# Design review: a minibinder against a Paenibacillus mRNA interferase

A valine in a surface loop, flanked by a phenylalanine and an arginine, was the most distinctive residue of this site on an mRNA interferase from Paenibacillus. Around it lay a loop rich in serine and threonine, several strands and one face of a helix.

Target sequence: MTLINKKWSVVHMSLVMERGAVANKVVYKDEIWLADLGENGGSIQSGVRPVLVISNNIGNKFSPNVTVVPITSSTIKRKLPTHVKIVAEEVGFVRDSIAMFESKVTIDKNTGLIHKIMDIPSSYYGELDKASAEAEKRLI

Starting binder, 67 residues: LSPRERRRLELIRMKKEALKQPTSKERLVALKEVFAKAGGQEEVPNALAIAIINFEEQIEDEEAAAQ

Predicted complex (target, then binder):
């Protein structure tokens, strides 16, 4: 539906043009960035959206890639133990959102990340650690 | 106030005005007009880009529920 609508190309092009200013972006764990996730298979959210950087800072410094968790304000999904609710007022969003740790994805740091939004408040760290552990939990 | 700070405050004000529209579709149209005025030179305020994404997601949810 949105793929047919040409309005997306103007917004997408403007955001993509902003990311091209730096050849090697500096990225830290627990930063929220706008990112272009492109088209992905399965149920992963795609397109330009906020993401949370979850890869450690050794990897963030030395690898061209970072691992991120998509953030969505869609309310259709039932809450999972791998979801972290992000309160809109605490991060300057319009709608409450969910970081979906079950949908983490690895992207190229320089072409996938557009620009930094903020550092997630440290009050979230406990919930983030729990959701990360839950997403990687060994079940039997 | 620097010219950059003054422009940022004006875009925030215009975003707040766009959010007063009565429907999500009207809010999205108004927000995209503000985005176009901020215009693809160097800077799109994060809050504006995120608002556009949030309302697009809300409209997608509403369309899915109507099917």
């Amino acid at each position: 539906m949105t793929l047919i609508n040409k309005k997306w190309s103007v917004v997408h092009m403007s955001l993509v043009m902003e990311r091209g200013a730096v050849a090697n972006k500096v990225v830290y764990k627990d930063e929220i960035w706008l990112a272009d996730l492109g088209e992905n298979g399965g149920s992963i959210q795609s397109g330009v959206r906020p993401v949370l950087v979850i890869s450690n800072n050794i990897g963030n410094k030395f690898s061209p890639n970072v691992t991120v968790v998509p953030i969505t304000s869609s309310t259709i999904k039932r809450k999972l133990p791998t979801h972290v609710k992000i309160v809109a007022e605490e991060v300057g969003f319009v709608r409450d959102s969910i970081a979906m740790f079950e949908s983490k994805v690895t992207i190229d740091k320089n072409t996938g990340l557009i620009h930094k939004i903020m550092d997630i408040p440290s009050s979230y760290y406990g919930e983030l650690d729990k959701a990360s552990a839950e997403a990687e939990k060994r079940l039997i | 106030l620097s010219p950059r700070e003054r422009r940022r405050l004006e875009l925030i004000r215009m975003k707040k005005e766009a959010l007063k529209q009565p429907t999500s579709k009207e809010r999205l149209v108004a927000l995209k007009e503000v985005f176009a005025k901020a215009g693809g030179q160097e800077e799109v305020p994060n809050a504006l880009a995120i608002a556009i994404i949030n309302f697009e997601e809300q409209i997608e949810d509403e369309e899915a529920a109507a099917q």

The starting binder met the target through its third helix, which ran from target His115 and Ile117, past that valine, Val94, to the polar loop around Ser73. Each step was compared with the parent sequence, meaning the best design up to that point. All structures and outcomes here were predicted by computation, and none was checked in the laboratory.

## 1. Ala51 to Ile and Gln58 to Ala

Changing binder Ala51 to Ile together with Gln58 to Ala was disfavored by the calculation. Both sat on the third helix, where Ala51 had grazed target Val94 and Gln58 had rested against target Arg95. The variant could not be placed reliably on the target. A bulky, branched isoleucine may have crowded the loop, or alanine may have given up useful packing, but the two effects could not be separated. Neither change was kept.

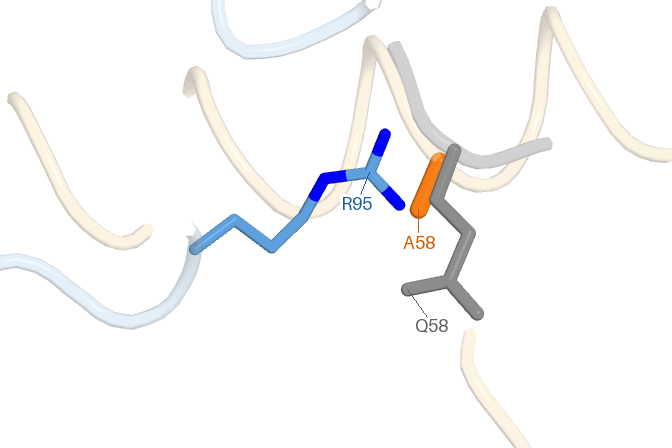
The Gln58 to Ala change beside target Arg95, with the old side chain in gray, the new one in orange and the target in blue. Throughout, dashed lines are the polar contacts of just the one model drawn; the text follows the consensus of the predictions, so the two can differ.

## 2. Asn54 to Gln

With Asn54 changed to Gln, the design was predicted to bind better. In the middle of the third helix, the asparagine had packed against target Val94 and Arg95 and hydrogen-bonded to their backbone. Glutamine preserved these interactions, added packing against target Ser73 and Phe93, and formed a hydrogen bond to target Ser97. Its extra methylene probably let it fill the space between the two target loops more completely.

The binder also shifted, bringing its Leu19 and Ala51 against target Val94, while its Asp61 lost a salt bridge to target Arg95. Gln54 was carried forward.

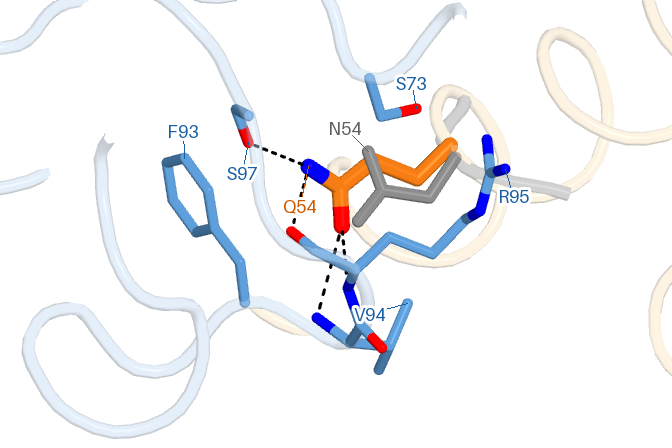
The Asn54 to Gln change among target Ser73, Phe93, Val94, Arg95 and Ser97.

## 3. Gln54 to Asp

The change of binder Gln54 to Asp was computed to be strongly unfavorable. Glutamine had spanned from target Ser73 to the Val94 loop, whereas the aspartate variant gave no dependable model of the complex. Aspartate is shorter and negatively charged, so a likely cost was burying a charge beside target Phe93 and Val94 while filling less of the space. The parent sequence kept Gln54.

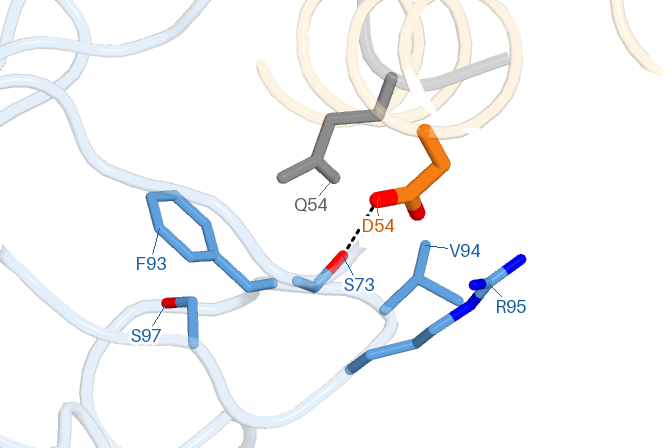
The Gln54 to Asp change, shown with target Ser73, Phe93, Val94, Arg95 and Ser97.

## 4. Ala47 to Arg

Changing binder Ala47 to Arg had an essentially neutral predicted effect. This third-helix alanine had only brushed target Gly92, and the longer arginine reached far enough to hydrogen-bond to the backbone of target Val91 and Gly92. Those bonds may have done no more than repay the cost of ordering a flexible, well-hydrated side chain. The parent sequence stayed as it was.

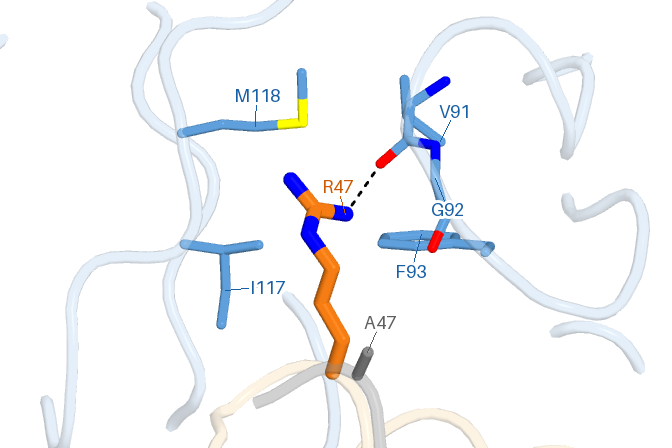
The Ala47 to Arg change near target Val91, Gly92, Phe93, Ile117 and Met118.

## 5. Glu57 to Ala

When Glu57 was changed to Ala, the design was predicted to bind far worse. From the later part of the third helix, the glutamate had formed a salt bridge with target Arg49 and hydrogen bonds to the side chain and backbone of target Ser73. No trustworthy bound arrangement emerged for the variant. A methyl group presumably offered too little to this polar patch, although the result did not single out any one lost interaction. Glu57 was retained.

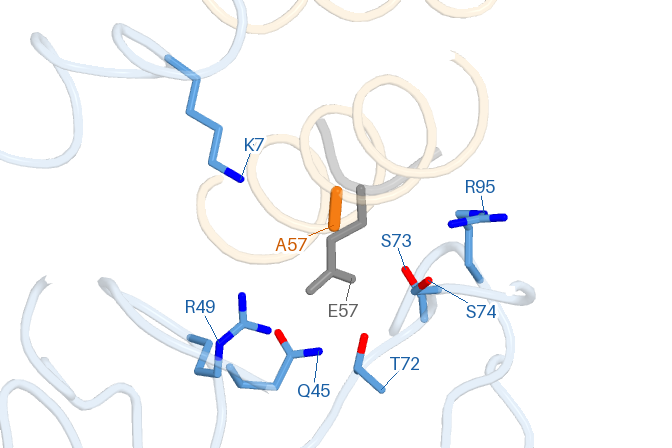
The Glu57 to Ala change, with the variant laid onto the earlier design's pose near target Arg49, Thr72, Ser73 and Ser74.

## 6. Glu42 to Pro

The calculation was indifferent to changing binder Glu42 to Pro. At the start of the third helix, the glutamate had made only glancing contact with target Glu18. With proline there, the binder's backbone formed a hydrogen bond to target Arg19. Proline is often accommodated in the first turn of a helix, which may explain the tolerance. The change was not adopted.

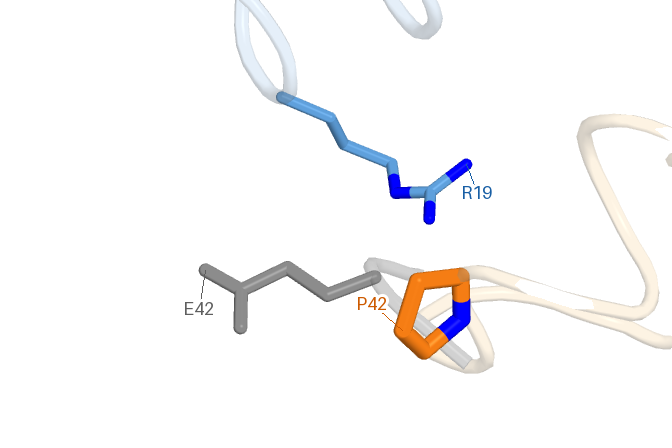
The Glu42 to Pro change beside target Arg19, with the old binder laid onto the new pose.

## 7. Asn46 to Ala and Ala47 to Arg

The pairing of Asn46 to Ala with Ala47 to Arg, neighbors on the binder's third helix, was favored by the calculation. Asn46 had hydrogen-bonded to the backbone of target Lys116 and leaned on Ile117, while the smaller alanine sat against target His115. Arg47 again bonded to the backbone of target Val91 and Gly92, and now also packed against Ile117. Elsewhere, binder Gln54 lost its hydrogen bond to target Ser97.

Arg47 alone had been neutral on the same parent sequence in step 4, so the gain required Ala46, either by itself or in cooperation with the arginine. Trimming position 46 may have let the arginine settle onto target Ile117. Both changes were carried forward.

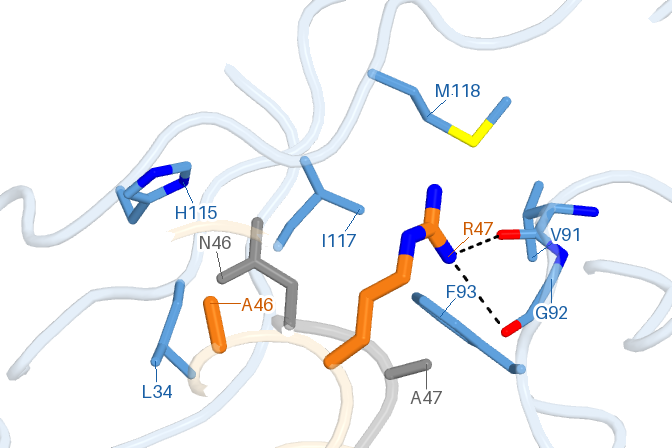
The Asn46 to Ala and Ala47 to Arg changes among target Val91, Gly92, Phe93, His115 and Ile117.

## 8. Pro45 to Met

For binder Pro45 to Met, the predicted effect was large and positive. The proline, early in the third helix, had made no lasting contact with the target. Methionine reached Leu15 on the target's helix, and its flexible, nonpolar side chain suited that leucine surface. The added hydrophobic packing was a plausible source of the gain, though removing a proline might also have steadied the binder's helix. Met45 joined the parent sequence.

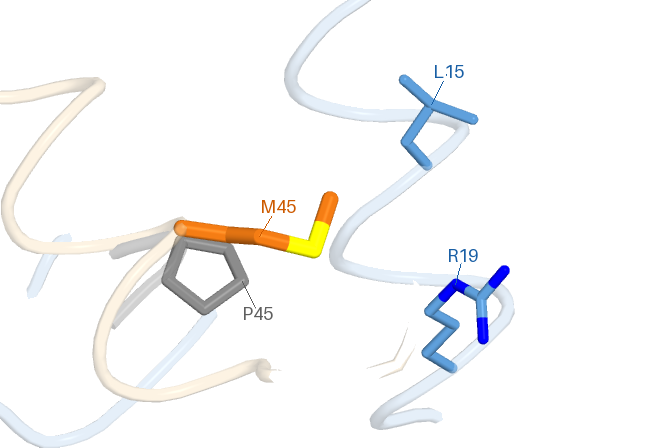
The Pro45 to Met change next to target Leu15 and Arg19.

## 9. Ile12 to Val and Glu42 to Pro

Changing binder Ile12 to Val along with Glu42 to Pro left predicted binding about the same. Position 12, on the binder's first helix, had no consistent target contact with either side chain. Glu42 had by now been lying against target Arg19, whereas proline only skimmed target Arg19 and His115.

Binder Ile53 gained packing against target Trp8, as did binder Glu57 against target Thr72, while binder Lys32 lost its contact with Trp8. These small exchanges may have cancelled out, and neither change was kept.

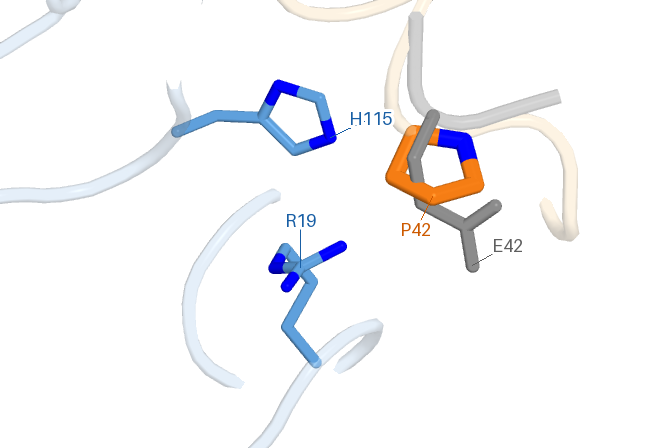
The Glu42 to Pro change with target Arg19 and His115.

## 10. Glu56 to Gln

The change of binder Glu56 to Gln was computed to be neutral. The glutamate, on the third helix, had lightly touched target Trp8, and the glutamine made an equally faint contact with target Asn5. With so little engagement, the charge at this position appeared to matter little. Glu56 remained.

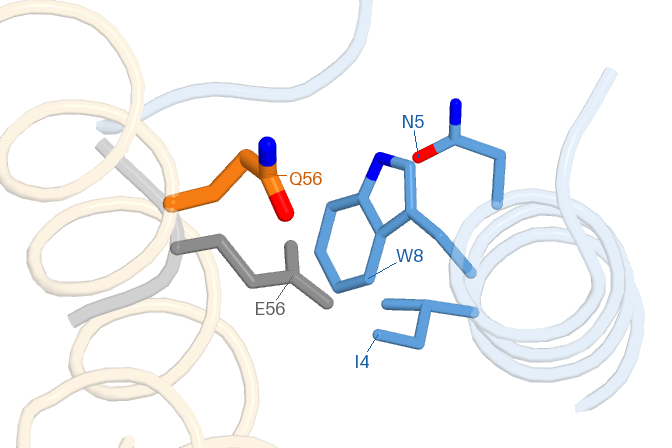
The Glu56 to Gln change near target Ile4, Asn5 and Trp8.

## 11. Glu57 to Thr

Changing binder Glu57 to Thr was neither favored nor disfavored by the calculation. Threonine gave up the salt bridge to target Arg49 and the hydrogen bonds to Ser73, and instead packed against target Ser74.

The salt bridge was therefore dispensable in this parent sequence. Threonine may have suited the polar loop in a way that alanine could not in step 5, or the intervening changes at binder positions 45 to 47 may have made the interface more forgiving. Glu57 stayed in place.

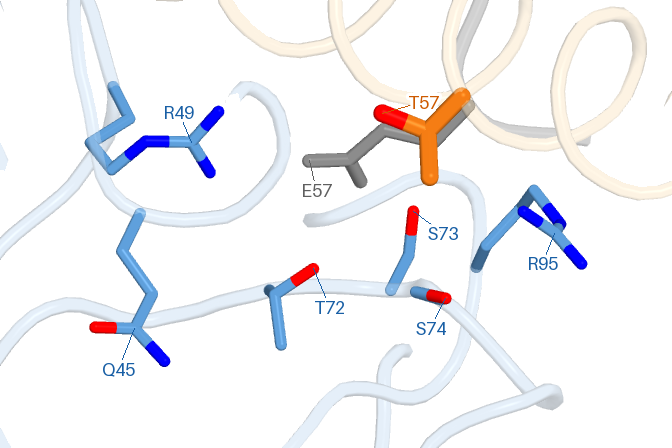
The Glu57 to Thr change among target Arg49, Thr72, Ser73 and Ser74.

## 12. Arg47 to Met and Glu57 to Asp

A design combining Arg47 to Met with Glu57 to Asp was predicted to bind worse. Methionine lost the arginine's hydrogen bonds to the backbone of target Val91 and Gly92, and lay against target Gly92, Phe93 and Ile117. Aspartate preserved the salt bridge to target Arg49 and the hydrogen bonds to Ser73, and also packed against that serine. Binder Glu42 and Ile53 picked up contacts with target Glu18 and Arg49, respectively.

The missing backbone bonds could have been responsible, as could strain from making the same interactions with a shorter acid. Neither change was tried alone, and both were dropped.

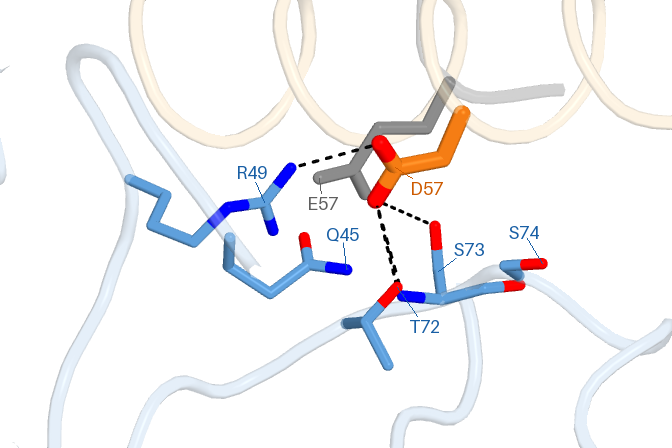
The Glu57 to Asp change with target Gln45, Arg49, Thr72, Ser73 and Ser74.

## 13. Glu60 to Asp

Binder Glu60 to Asp made no appreciable difference to the prediction. Late in the third helix, neither acid held a persistent contact with the target, so shortening the side chain while keeping its charge probably left the interface undisturbed. The change was set aside.

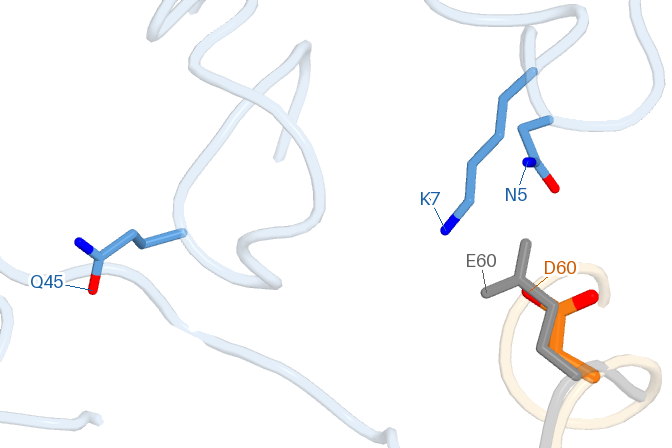
The Glu60 to Asp change, shown with target Asn5, Lys7 and Gln45.

## 14. Gln54 to Met

With Gln54 changed to Met, the design was predicted to bind about as well as the parent sequence. Methionine packed against the same target residues, Ser73, Phe93, Val94 and Arg95, but lacked the amide that had bonded to the loop's backbone. The binder's own backbone at this position still hydrogen-bonded to target Ser73, and now to Arg95 as well.

Taken with the asparagine and aspartate variants, this suggested that a long, uncharged side chain mattered more here than the amide itself. Gln54 was kept.

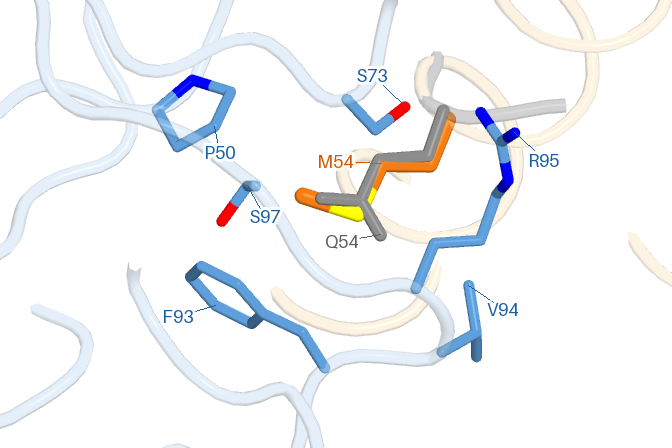
The Gln54 to Met change among target Pro50, Ser73, Phe93, Val94, Arg95 and Ser97.

## 15. Gly39 to Pro and Glu42 to Pro

The predicted effect of changing binder Gly39 to Pro and Glu42 to Pro was negligible. Position 39, in the loop before the third helix, engaged the target in neither form. Pro42 traded the glutamate's packing against target Arg19 for a marginal contact with His115. Binder Phe35 gained packing against target Met13, and binder Glu56 a hydrogen bond to target Ser9, but the contacts did not explain why no benefit followed. Neither proline was adopted.

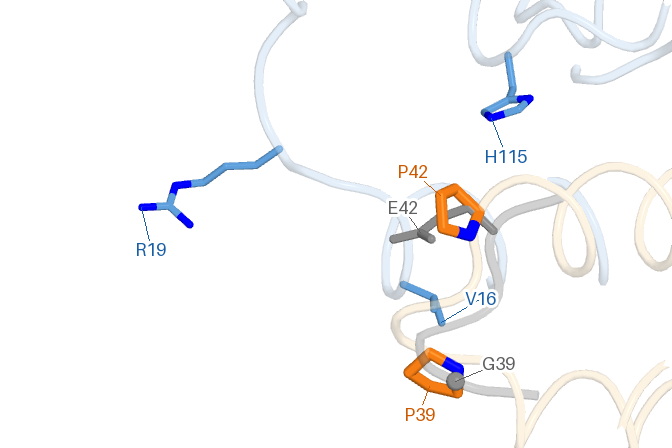
The Glu42 to Pro and Gly39 to Pro changes with target Val16, Arg19 and His115.

## 16. Asp61 to Glu

Changing binder Asp61 to Glu was computed to have little effect. Toward the end of the third helix, the aspartate had packed against target Ser74 and hydrogen-bonded to Ser74 and Thr75, including the threonine's backbone. Glutamate kept all of this, adding packing against target Thr75 and a salt bridge to Arg95, while binder Gln54 regained its bond to target Ser97. Competition from water and the longer side chain's flexibility may have offset these additions. Asp61 was retained.

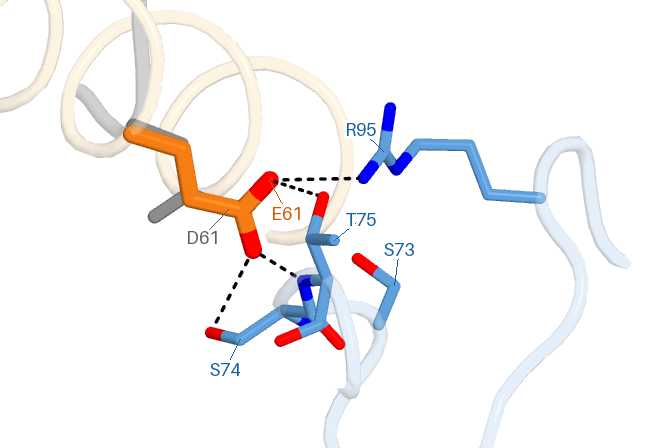
The Asp61 to Glu change beside target Ser73, Ser74, Thr75 and Arg95.

## The best design and what the predictions favored

The best design overall came from step 8 and was predicted to bind far better than the start. It carried Pro45 to Met, Asn46 to Ala, Ala47 to Arg and Asn54 to Gln, and its interface was modelled with confidence.

Final binder: LSPRERRRLELIRMKKEALKQPTSKERLVALKEVFAKAGGQEEVMARLAIAIIQFEEQIEDEEAAAQ

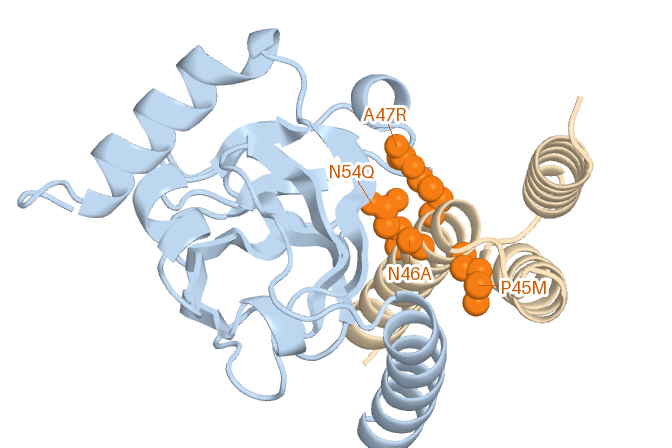
The whole final complex, with the target in pale blue, the binder in pale orange and the side chains that differ from the start as orange spheres.

The predictions favored a binder helix that laid nonpolar side chains across the target and met its loops with polar ones. Binder Ile50 covered target Pro50, Phe93 and Ile117, binder Ile53 met target Val48, and binder Ala51 and Phe55, helped by Leu19, surrounded target Val94. Binder Lys32, Phe35 and Ile52 lay against the target's helix. None of these positions was varied alone, so their roles rested on the modelled contacts.

Among the positions varied, the calculation favored a hydrophobic methionine at 45 reaching target Leu15, a small residue at 46 paired with arginine at 47, and a long, uncharged glutamine or methionine at 54. Glutamate or threonine served at 57, and either acid at 61, facing the target's Ser73 to Thr75 loop. Binder positions 12, 39, 42, 56 and 60 tolerated the changes tried without gain. The predictions argued against proline at 45, aspartate at 54 and alanine at 57, and against the combinations of Ile51 with Ala58 and Met47 with Asp57.